The target is the WSC domain of mouse sialate:O-sulfotransferase 2.

Target sequence: KAKYIGCYLDDTQSRALRGVSFFDYKKMTVFRCQDNCAERGYLYAGLEFGAECYCGHKIQAANVSESDCDMECKGERGSVCGGINRLSVYRLQ

Starting antibody Fv: VH: QVQLVQSGAEVKKPGASVKVSCKAFGYSFTDGAIHWVRQAPGQGLEWVGWISLAKGSTKYAQKFQGRVTMTRDTSISTAYMELSRLRSDDTAVYYCARKLYTEGRKESEVWGQGTMVTVSS VL: DIQMTQSPSSVSASVGDRVTIACRASQDIYNVLNWYQQRPGKAPQLLIYAASNLVSGVPSRFSGSGSGTDFTLTINSLQPEDFATYYCQQRLSDPHTFGGGTKLEIK

Predicted complex (target, then binder):
């Protein structure tokens, strides 16, 4: 049900998605992030650094080249979970 | 320790195709993007395109659209760039490069040694 | 496409000099800019990413600054091994365009 929106710039001092976050450096997947954000009523879920999930109601950053969303998800081969300071962002509904 | 090793120099006639390989050693081969950049003799750097190693998706600069194909074989950690309908102005050194993430979430890059492609009749 | 205008196209300087190289983007690229050094006959090497972050192992005499459209690479106390061509590259959007290069010659 989630729709991929793109790769977005992120910054530890000014987050693109400013809701809750959770990290799983062993088992993170795109679905786990989407599911957790949807459960909490957020419109967007973003994956960063292969293992970090950020939730938000709006995207407060620039769309960037997809080549920078290049880290594999820790919990799923073949899936991309952002990069360093880069979010793979999904719209949840 | 991470290294990209490219195939050897090629001499081609106009109208032919060339396929350059870029083999990765010493790191993960299932994620990241391989960028291809060329440099004609005495000229600057020109971006050709990139391929996602995880997804296989590609983007090419407009001037190469329709003539370039980038692929990868994750089982042997190798990316390829094929350029068809070669012209004399395709004579260049072709480089592959990838981003590396180092300790502390810092970035660097590794570049292949370059592959000289000469197109002449 | 985002145009990258680099100046000067060449510069002659002496060992010990301070050199600055400018790069201007045709539209806002935030800080998503790389600087490269290319020695004759060699592949380019990344010096600086995200406008100002030095790659590990790059000498501290190199620095980058700027954001938006105007960026600067500075080399403090030029050394003989810095004789090379320098390129900026925007990485914000495809195609990842390079500046035209600045050839640094030692005089």
């Amino acid at each position: 049900k989630a729709k991929y929106i793109g790769c977005y710039l992120d910054d530890t001092q000014s987050r693109a998605l400013r809701g809750v976050s959770f990290f799983d450096y062993k088992k993170m997947t795109v679905f786990r992030c989407q599911d957790n954000c949807a459960e909490r009523g957020y419109l967007y879920a973003g994956l960063e650094f292969g293992a970090e999930c950020y939730c938000g109601h709006k995207i407060q950053a620039a769309n960037v080249s997809e080549s920078d969303c290049d880290m594999e998800c820790k919990g799923e081969r073949g899936s991309v979970c952002g990069g360093i300071n880069r979010l793979s962002v999904y719209r949840l509904q | 320790q991470v290294q990209l090793v490219q195939s050897g120099a090629e001499v081609k006639k106009p109208g032919a195709s060339v396929k350059v390989s870029c083999k990765a050693f010493g790191y993960s081969f299932t994620d990241g993007a391989i960028h291809w950049v060329r440099q004609a003799p005495g000229q600057g750097l020109e971006w050709v395109g990139w391929i996602s190693l995880a997804k296989g998706s590609t983007k090419y600069a407009q001037k190469f659209q329709g003539r370039v194909t980038m692929t990868r074989d994750t089982s042997i950690s190798t990316a390829y760039m094929e350029l068809s309908r070669l012209r004399s102005d395709d004579t260049a050194v072709y480089y592959c490069a990838r981003k590396l993430y180092t300790e502390g979430r810092k970035e660097s890059e590794v570049w292949g040694q370059g592959t000289m492609v000469t197109v002449s009749s | 496409d985002i145009q990258m205008t680099q100046s000067p196209s060449s510069v002659s300087a002496s060992v010990g000099d301070r050199v600055t190289i400018a790069c201007r983007a045709s539209q806002d690229i935030y800080n998503v800019l790389n600087w490269y050094q290319q020695r004759p006959g060699k592949a380019p090497q990344l010096l600086i990413y995200a406008a100002s972050n030095l790659v590990s192992g790059v000498p501290s005499r190199f620095s980058g600054s700027g954001s938006g459209t105007d960026f600067t690479l500075t080399i403090n106390s030029l050394q003989p091994e810095d004789f090379a061509t320098y390129y900026c590259q925007q990485r914000l959007s495809d195609p990842h365009t390079f500046g035209g290069g600045t050839k640094l010659e030692i005089k």

All structures and outcomes described here are computed predictions, unverified by measurement.

Trial 1 changes H:histidine 35 to leucine and L:leucine 92 to methionine, yielding a binder predicted to be equivalent to the starting design, which remains the reference. (H: and L: mark the binder's heavy and light chains, target residues have no prefix, and each chain is numbered sequentially.) Either residue at H:35 only grazes Ser67. L:Met92 keeps the backbone hydrogen bond to Ser65 but loses contact with Val64, which L:Val32 picks up. Such exchanges appear to balance.

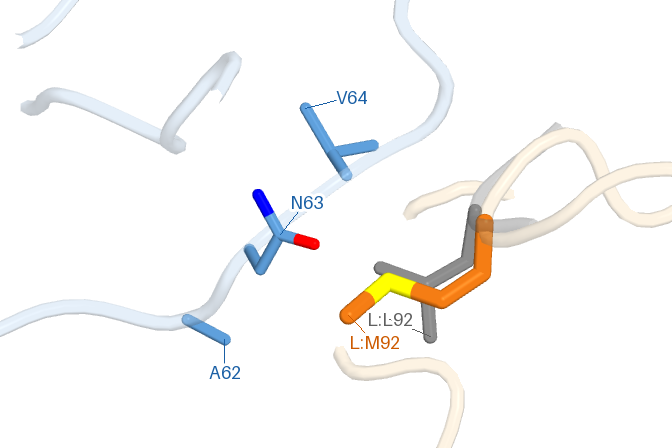
L:leucine 92 to methionine is shown near Ala62, Asn63 and Val64, with the old side chain gray, the new one orange and the target residues blue. Dashes in these pictures mark polar contacts in a single prediction; some don't hold up in repeat predictions, and the text doesn't count them.

Trial 2 changes H:aspartate 31 to serine, and the variant is predicted to bind more strongly. The contacts do not explain this: serine still rests against Glu72, but gives up the aspartate's contact with Met71 and its hydrogen bond to the Glu72 backbone. A plausible cause is the removal of a negative charge beside the acidic Asp70 and Glu72. This variant becomes the reference.

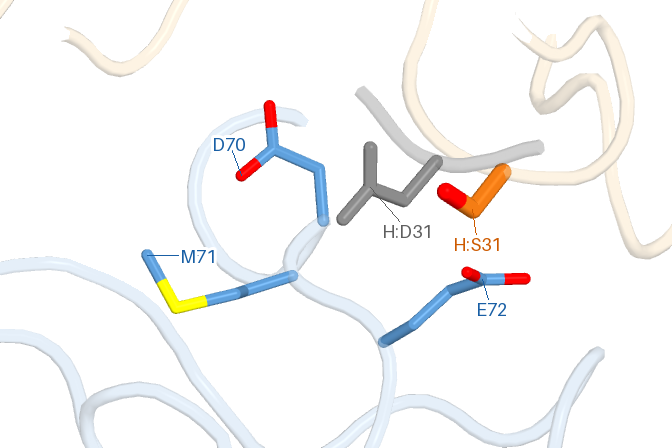
H:aspartate 31 to serine is shown with Asp70, Met71 and Glu72.

In trial 3, the binder carrying H:alanine 33 to asparagine and L:leucine 92 to phenylalanine shows a gain in predicted affinity over the reference. In CDR-H1, H:Asn33 adds a hydrogen bond to the Ser67 backbone. In CDR-L3, the larger L:Phe92 reaches Ala62 as well as Val64. H:Lys99 also gains a salt bridge to Asp70. Either edit could be responsible, and both are carried forward.

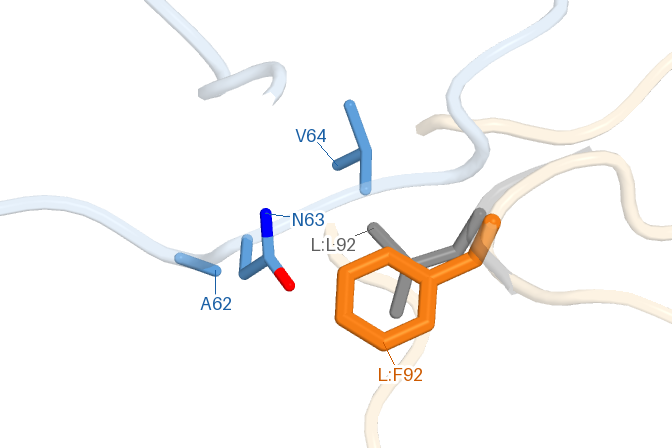
L:leucine 92 to phenylalanine is shown with Ala62, Asn63 and Val64.

Trial 4 changes H:glycine 32 to asparagine and L:aspartate 94 to serine, and the modelled effect is to reduce binding. H:32 stays at the fringe of Asp70, whereas L:Ser94 loses the hydrogen bond that aspartate makes to Ser65. A short hydroxyl may be a poor substitute for the carboxylate acceptor, although replacing glycine could also strain CDR-H1. The reference is kept.

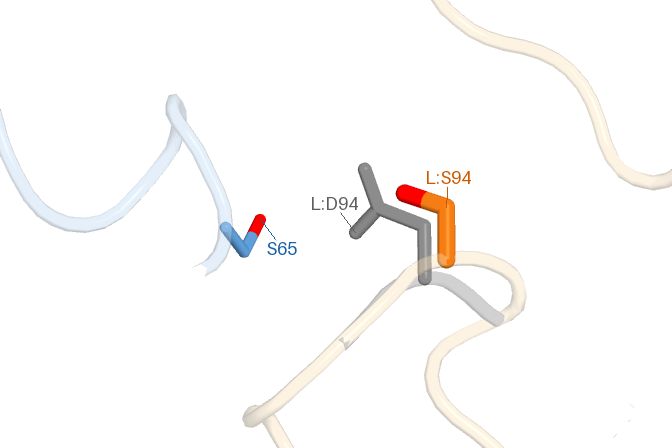
L:aspartate 94 to serine is shown with Ser65.

For trial 5, calculations indicate that H:alanine 54 to serine with H:tyrosine 101 to histidine is neutral toward complex formation. H:Ser54 comes only marginally within reach of Gly78 and Val80. In CDR-H3, histidine lies less closely against Asp70 but preserves the hydrogen bond to it and the contacts with Met71 and Ile84, so a smaller polar ring seems sufficient. Neither edit is retained.

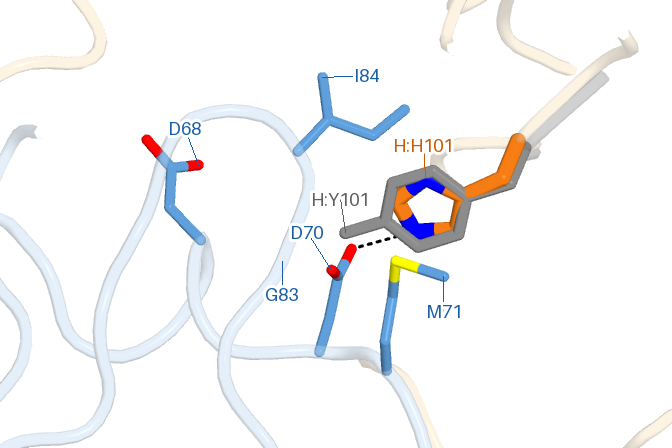
H:tyrosine 101 to histidine is shown with Asp70, Met71 and Ile84.

In trial 6, H:serine 31 to valine and H:asparagine 33 to phenylalanine yield a binder predicted to be slightly tighter. Where serine only skims Asp70, the branched valine fits against Glu72, Gly78 and Val80. Phenylalanine gives up the hydrogen bond to Ser67 but spreads across Glu66, Ser67 and Asp70, on and beside a short target helix. H:Thr30 also regains a hydrogen bond to Glu72. Broader surface contact may narrowly outweigh the lost bond, and both edits enter the reference.

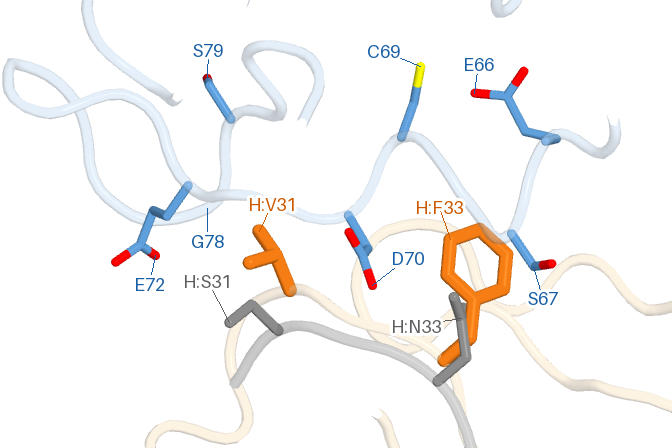
H:serine 31 to valine and H:asparagine 33 to phenylalanine are shown with Glu66, Ser67, Asp70, Glu72 and Gly78.

The trial 7 variant, with H:serine 28 to arginine and H:valine 31 to arginine, is expected to bind about as strongly as the reference. Both arginines form salt bridges with Glu72, and H:Arg31 hydrogen-bonds to the Gly78 backbone. However, H:Arg28 sits near the like-charged Arg77, the Val80 contact disappears, and H:Thr30 loses its bond to Glu72. These costs may cancel the added attraction, and the reference stands.

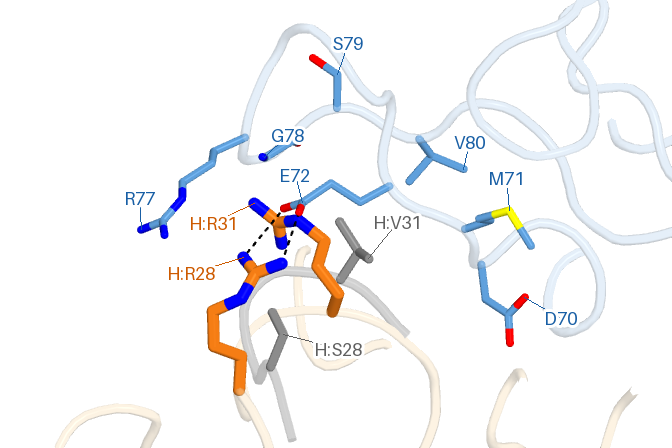
H:serine 28 to arginine and H:valine 31 to arginine are shown with Glu72, Arg77, Gly78 and Val80.

In trial 8, the binder carrying H:valine 31 to asparagine and H:phenylalanine 33 to proline shows essentially no change in computed affinity. Asparagine keeps Glu72 but releases Gly78 and Val80, while the compact proline ring keeps Ser67 and Asp70 but not Glu66. The contacts do not reveal why these losses are tolerated. Neither edit is adopted.

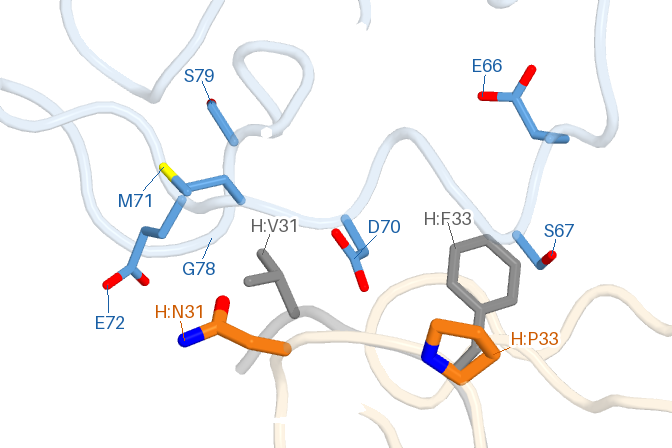
H:valine 31 to asparagine and H:phenylalanine 33 to proline are shown with Glu66, Ser67, Asp70 and Glu72.

Trial 9 pairs H:phenylalanine 33 to proline with H:lysine 55 to arginine, and the predicted effect is to reduce binding. Proline again lets go of Glu66, and H:Arg55 in CDR-H2 forms a salt bridge with that residue, whereas lysine only brushes Tyr4. H:Val31 trades Gly78 and Val80 for Asp70. Because proline is tolerated in trial 8, the likelier cause is the arginine, or proline combined with these different neighbours. The reference is unchanged.

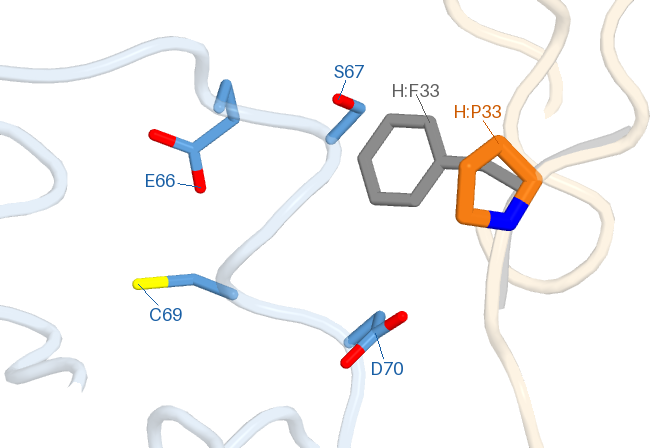
H:phenylalanine 33 to proline is shown with Glu66, Ser67, Cys69 and Asp70.

For trial 10, calculations indicate that H:lysine 99 to arginine with L:phenylalanine 92 to leucine neither favors nor disfavors the complex. Arginine preserves the salt bridges to Asp68 and Asp70 and adds a hydrogen bond to the Ser67 backbone. Leucine loses Ala62 but retains Val64 and the backbone bond to Ser65. The effects may offset each other or both be small, and neither edit is kept.

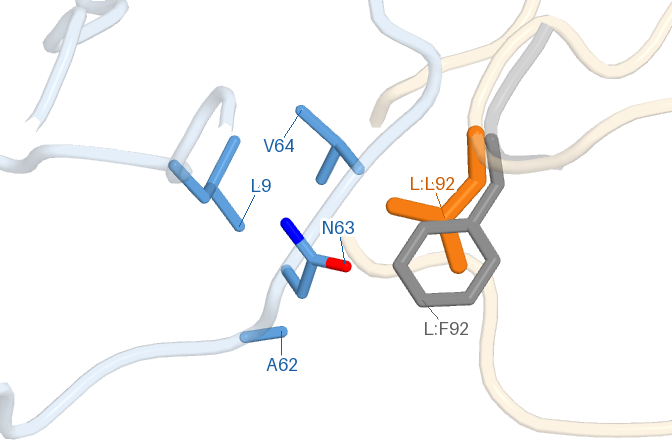
L:phenylalanine 92 to leucine is shown with Leu9, Ala62 and Val64.

In trial 11, H:lysine 99 to arginine and H:tyrosine 101 to histidine yield a binder modelled as equivalent to the reference. Arginine again bridges Asp68 and Asp70, and histidine reproduces the tyrosine's contacts with Asp70, Met71 and Ile84. CDR-H3 still presents a positive charge and a hydrogen-bonding ring to this acidic patch, which probably explains the tolerance. The reference stays in place.

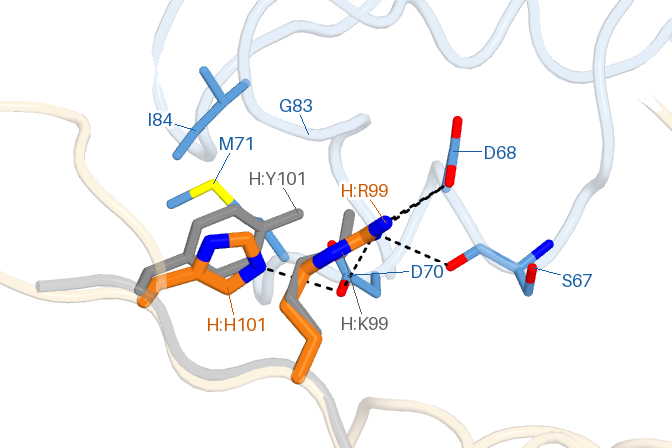
H:lysine 99 to arginine and H:tyrosine 101 to histidine are shown with Asp68, Asp70, Met71 and Ile84.

The trial 12 variant, with H:phenylalanine 33 to lysine and L:serine 93 to glutamine, is predicted to bind about as strongly as the reference. Lysine loses the ring's contact with Asp70, but lies along Glu66 and Ser67 and hydrogen-bonds to the backbone of Glu66 and Cys69, which may compensate. L:93 has only a glancing contact with Ser65 in either form. Neither edit is carried forward.

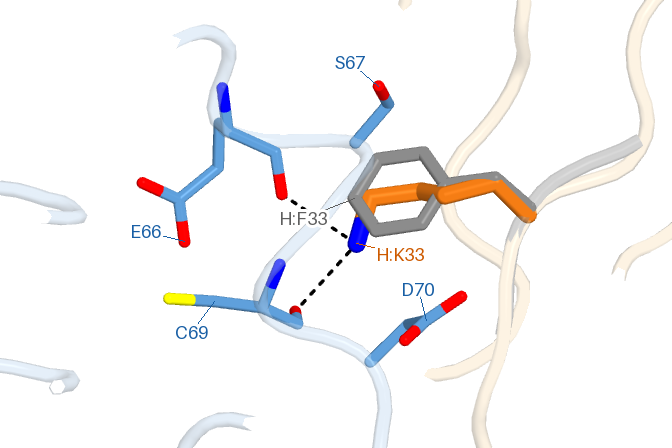
H:phenylalanine 33 to lysine is shown with Glu66, Ser67, Cys69 and Asp70.

In trial 13, the binder carrying H:phenylalanine 33 to leucine and L:aspartate 94 to threonine shows a loss of predicted affinity. Leucine keeps Ser67 but loses Glu66 and Asp70, with no hydrogen bond in return. Threonine, like serine in trial 4, fails to maintain the bond from L:94 to Ser65. That recurrence suggests the aspartate matters, although neither trial isolates it. The reference is kept.

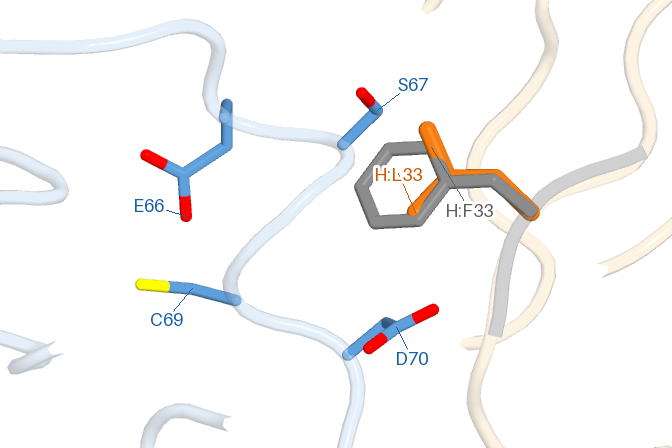
H:phenylalanine 33 to leucine is shown with Glu66, Ser67, Cys69 and Asp70.

Trial 14 changes H:valine 31 to histidine and H:lysine 99 to arginine, which does essentially nothing to modelled binding. Histidine meets Glu72 but not Gly78 or Val80. Arginine keeps the salt bridges and again bonds to the Ser67 backbone, an addition that brings no net predicted gain with any of its partner edits. The reference stands.

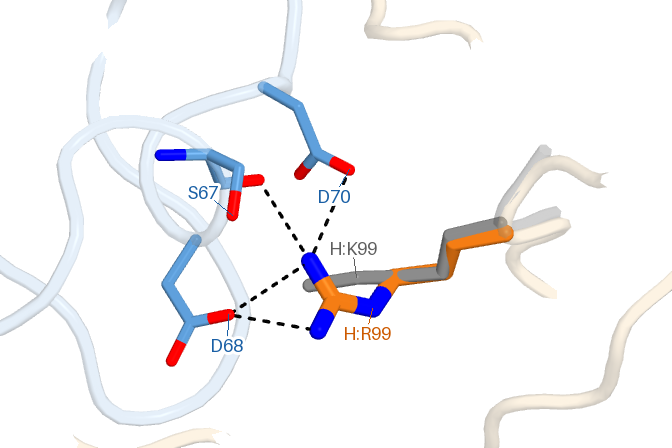
H:lysine 99 to arginine is shown with Ser67, Asp68 and Asp70.

For trial 15, calculations indicate that H:tryptophan 50 to valine with L:phenylalanine 92 to serine is neutral toward complex formation. Valine gives up the tryptophan's close fit against Glu66 and Ser67. Serine loses Ala62 and Val64 but keeps the backbone bond to Ser65, which needs no particular side chain. The contacts do not explain why both aromatic groups can be spared. Neither edit is retained.

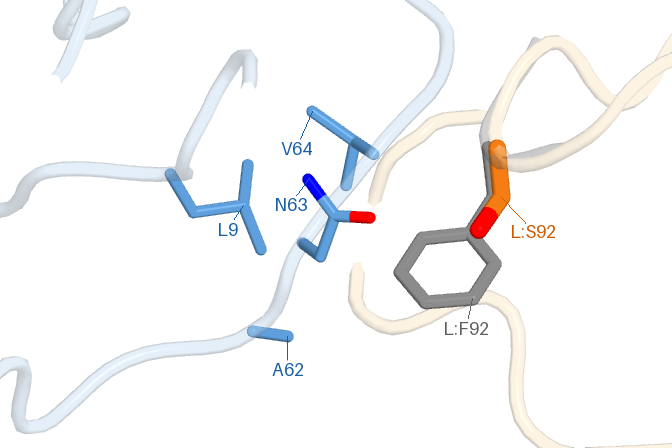
L:phenylalanine 92 to serine is shown with Leu9, Ala62 and Val64.

In trial 16, H:threonine 30 to histidine and H:tryptophan 50 to leucine yield a binder predicted to match the reference. Histidine exchanges the threonine's hydrogen bond to Glu72 for one to Arg77, against which it also rests. Leucine, like valine before it, scarcely reaches Ser67, again suggesting that bulk at H:50 is dispensable. The reference is unchanged.

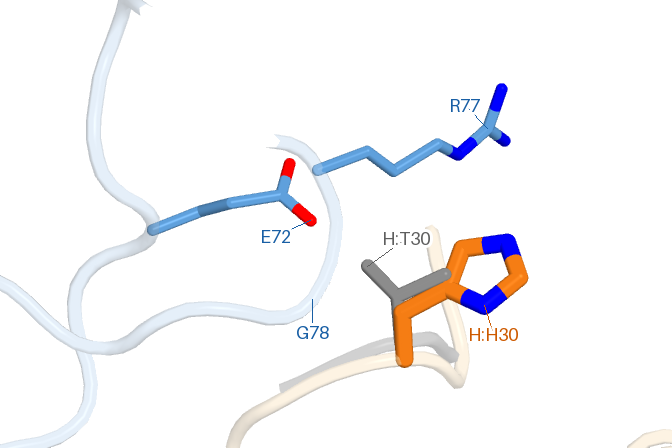
H:threonine 30 to histidine is shown with Glu72, Arg77 and Gly78.

The best design overall is that of trial 6. It differs from the start by H:aspartate 31 to valine, H:alanine 33 to phenylalanine and L:leucine 92 to phenylalanine. It is predicted to bind far better than the start, and its interface is modelled with confidence.

Final design: VH: QVQLVQSGAEVKKPGASVKVSCKAFGYSFTVGFIHWVRQAPGQGLEWVGWISLAKGSTKYAQKFQGRVTMTRDTSISTAYMELSRLRSDDTAVYYCARKLYTEGRKESEVWGQGTMVTVSS VL: DIQMTQSPSSVSASVGDRVTIACRASQDIYNVLNWYQQRPGKAPQLLIYAASNLVSGVPSRFSGSGSGTDFTLTINSLQPEDFATYYCQQRFSDPHTFGGGTKLEIK

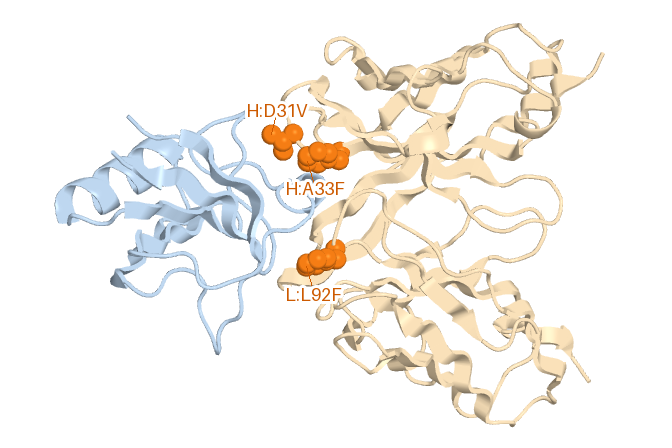
The final complex is shown with the target pale blue, the binder pale orange and the side chains that differ from the start as orange spheres.

The predictions favor a binder that follows the largely acidic target segment from Ala62 to Glu72. At its centre, they favor lysine or arginine at H:99 facing Asp68 and Asp70, and tyrosine or histidine at H:101 bonding to Asp70 and covering Met71 and Ile84, although only these conservative alternatives are tested. Ser65 is held by L:Asp94, L:His96 and the L:92 backbone. On the flanks, H:Arg105 meets Tyr25, Phe49 and Glu52, and L:Tyr30 meets Leu9 and Ala62, but no edit probes their importance.

The clearest predicted preference is against aspartate at H:31, where neutral and basic residues are both accommodated. H:33 appears to suit a side chain that engages more than Ser67, either through a ring or through hydrogen bonds to the target backbone. Phenylalanine at L:92 belongs to an improving pair, yet smaller residues are tolerated there and at H:50. On the evidence of paired edits, the predictions disfavor replacing L:Asp94 with serine or threonine. They also give no reason to add arginines around the rim, since new salt bridges to Glu66 or Glu72 come with no gain in computed affinity.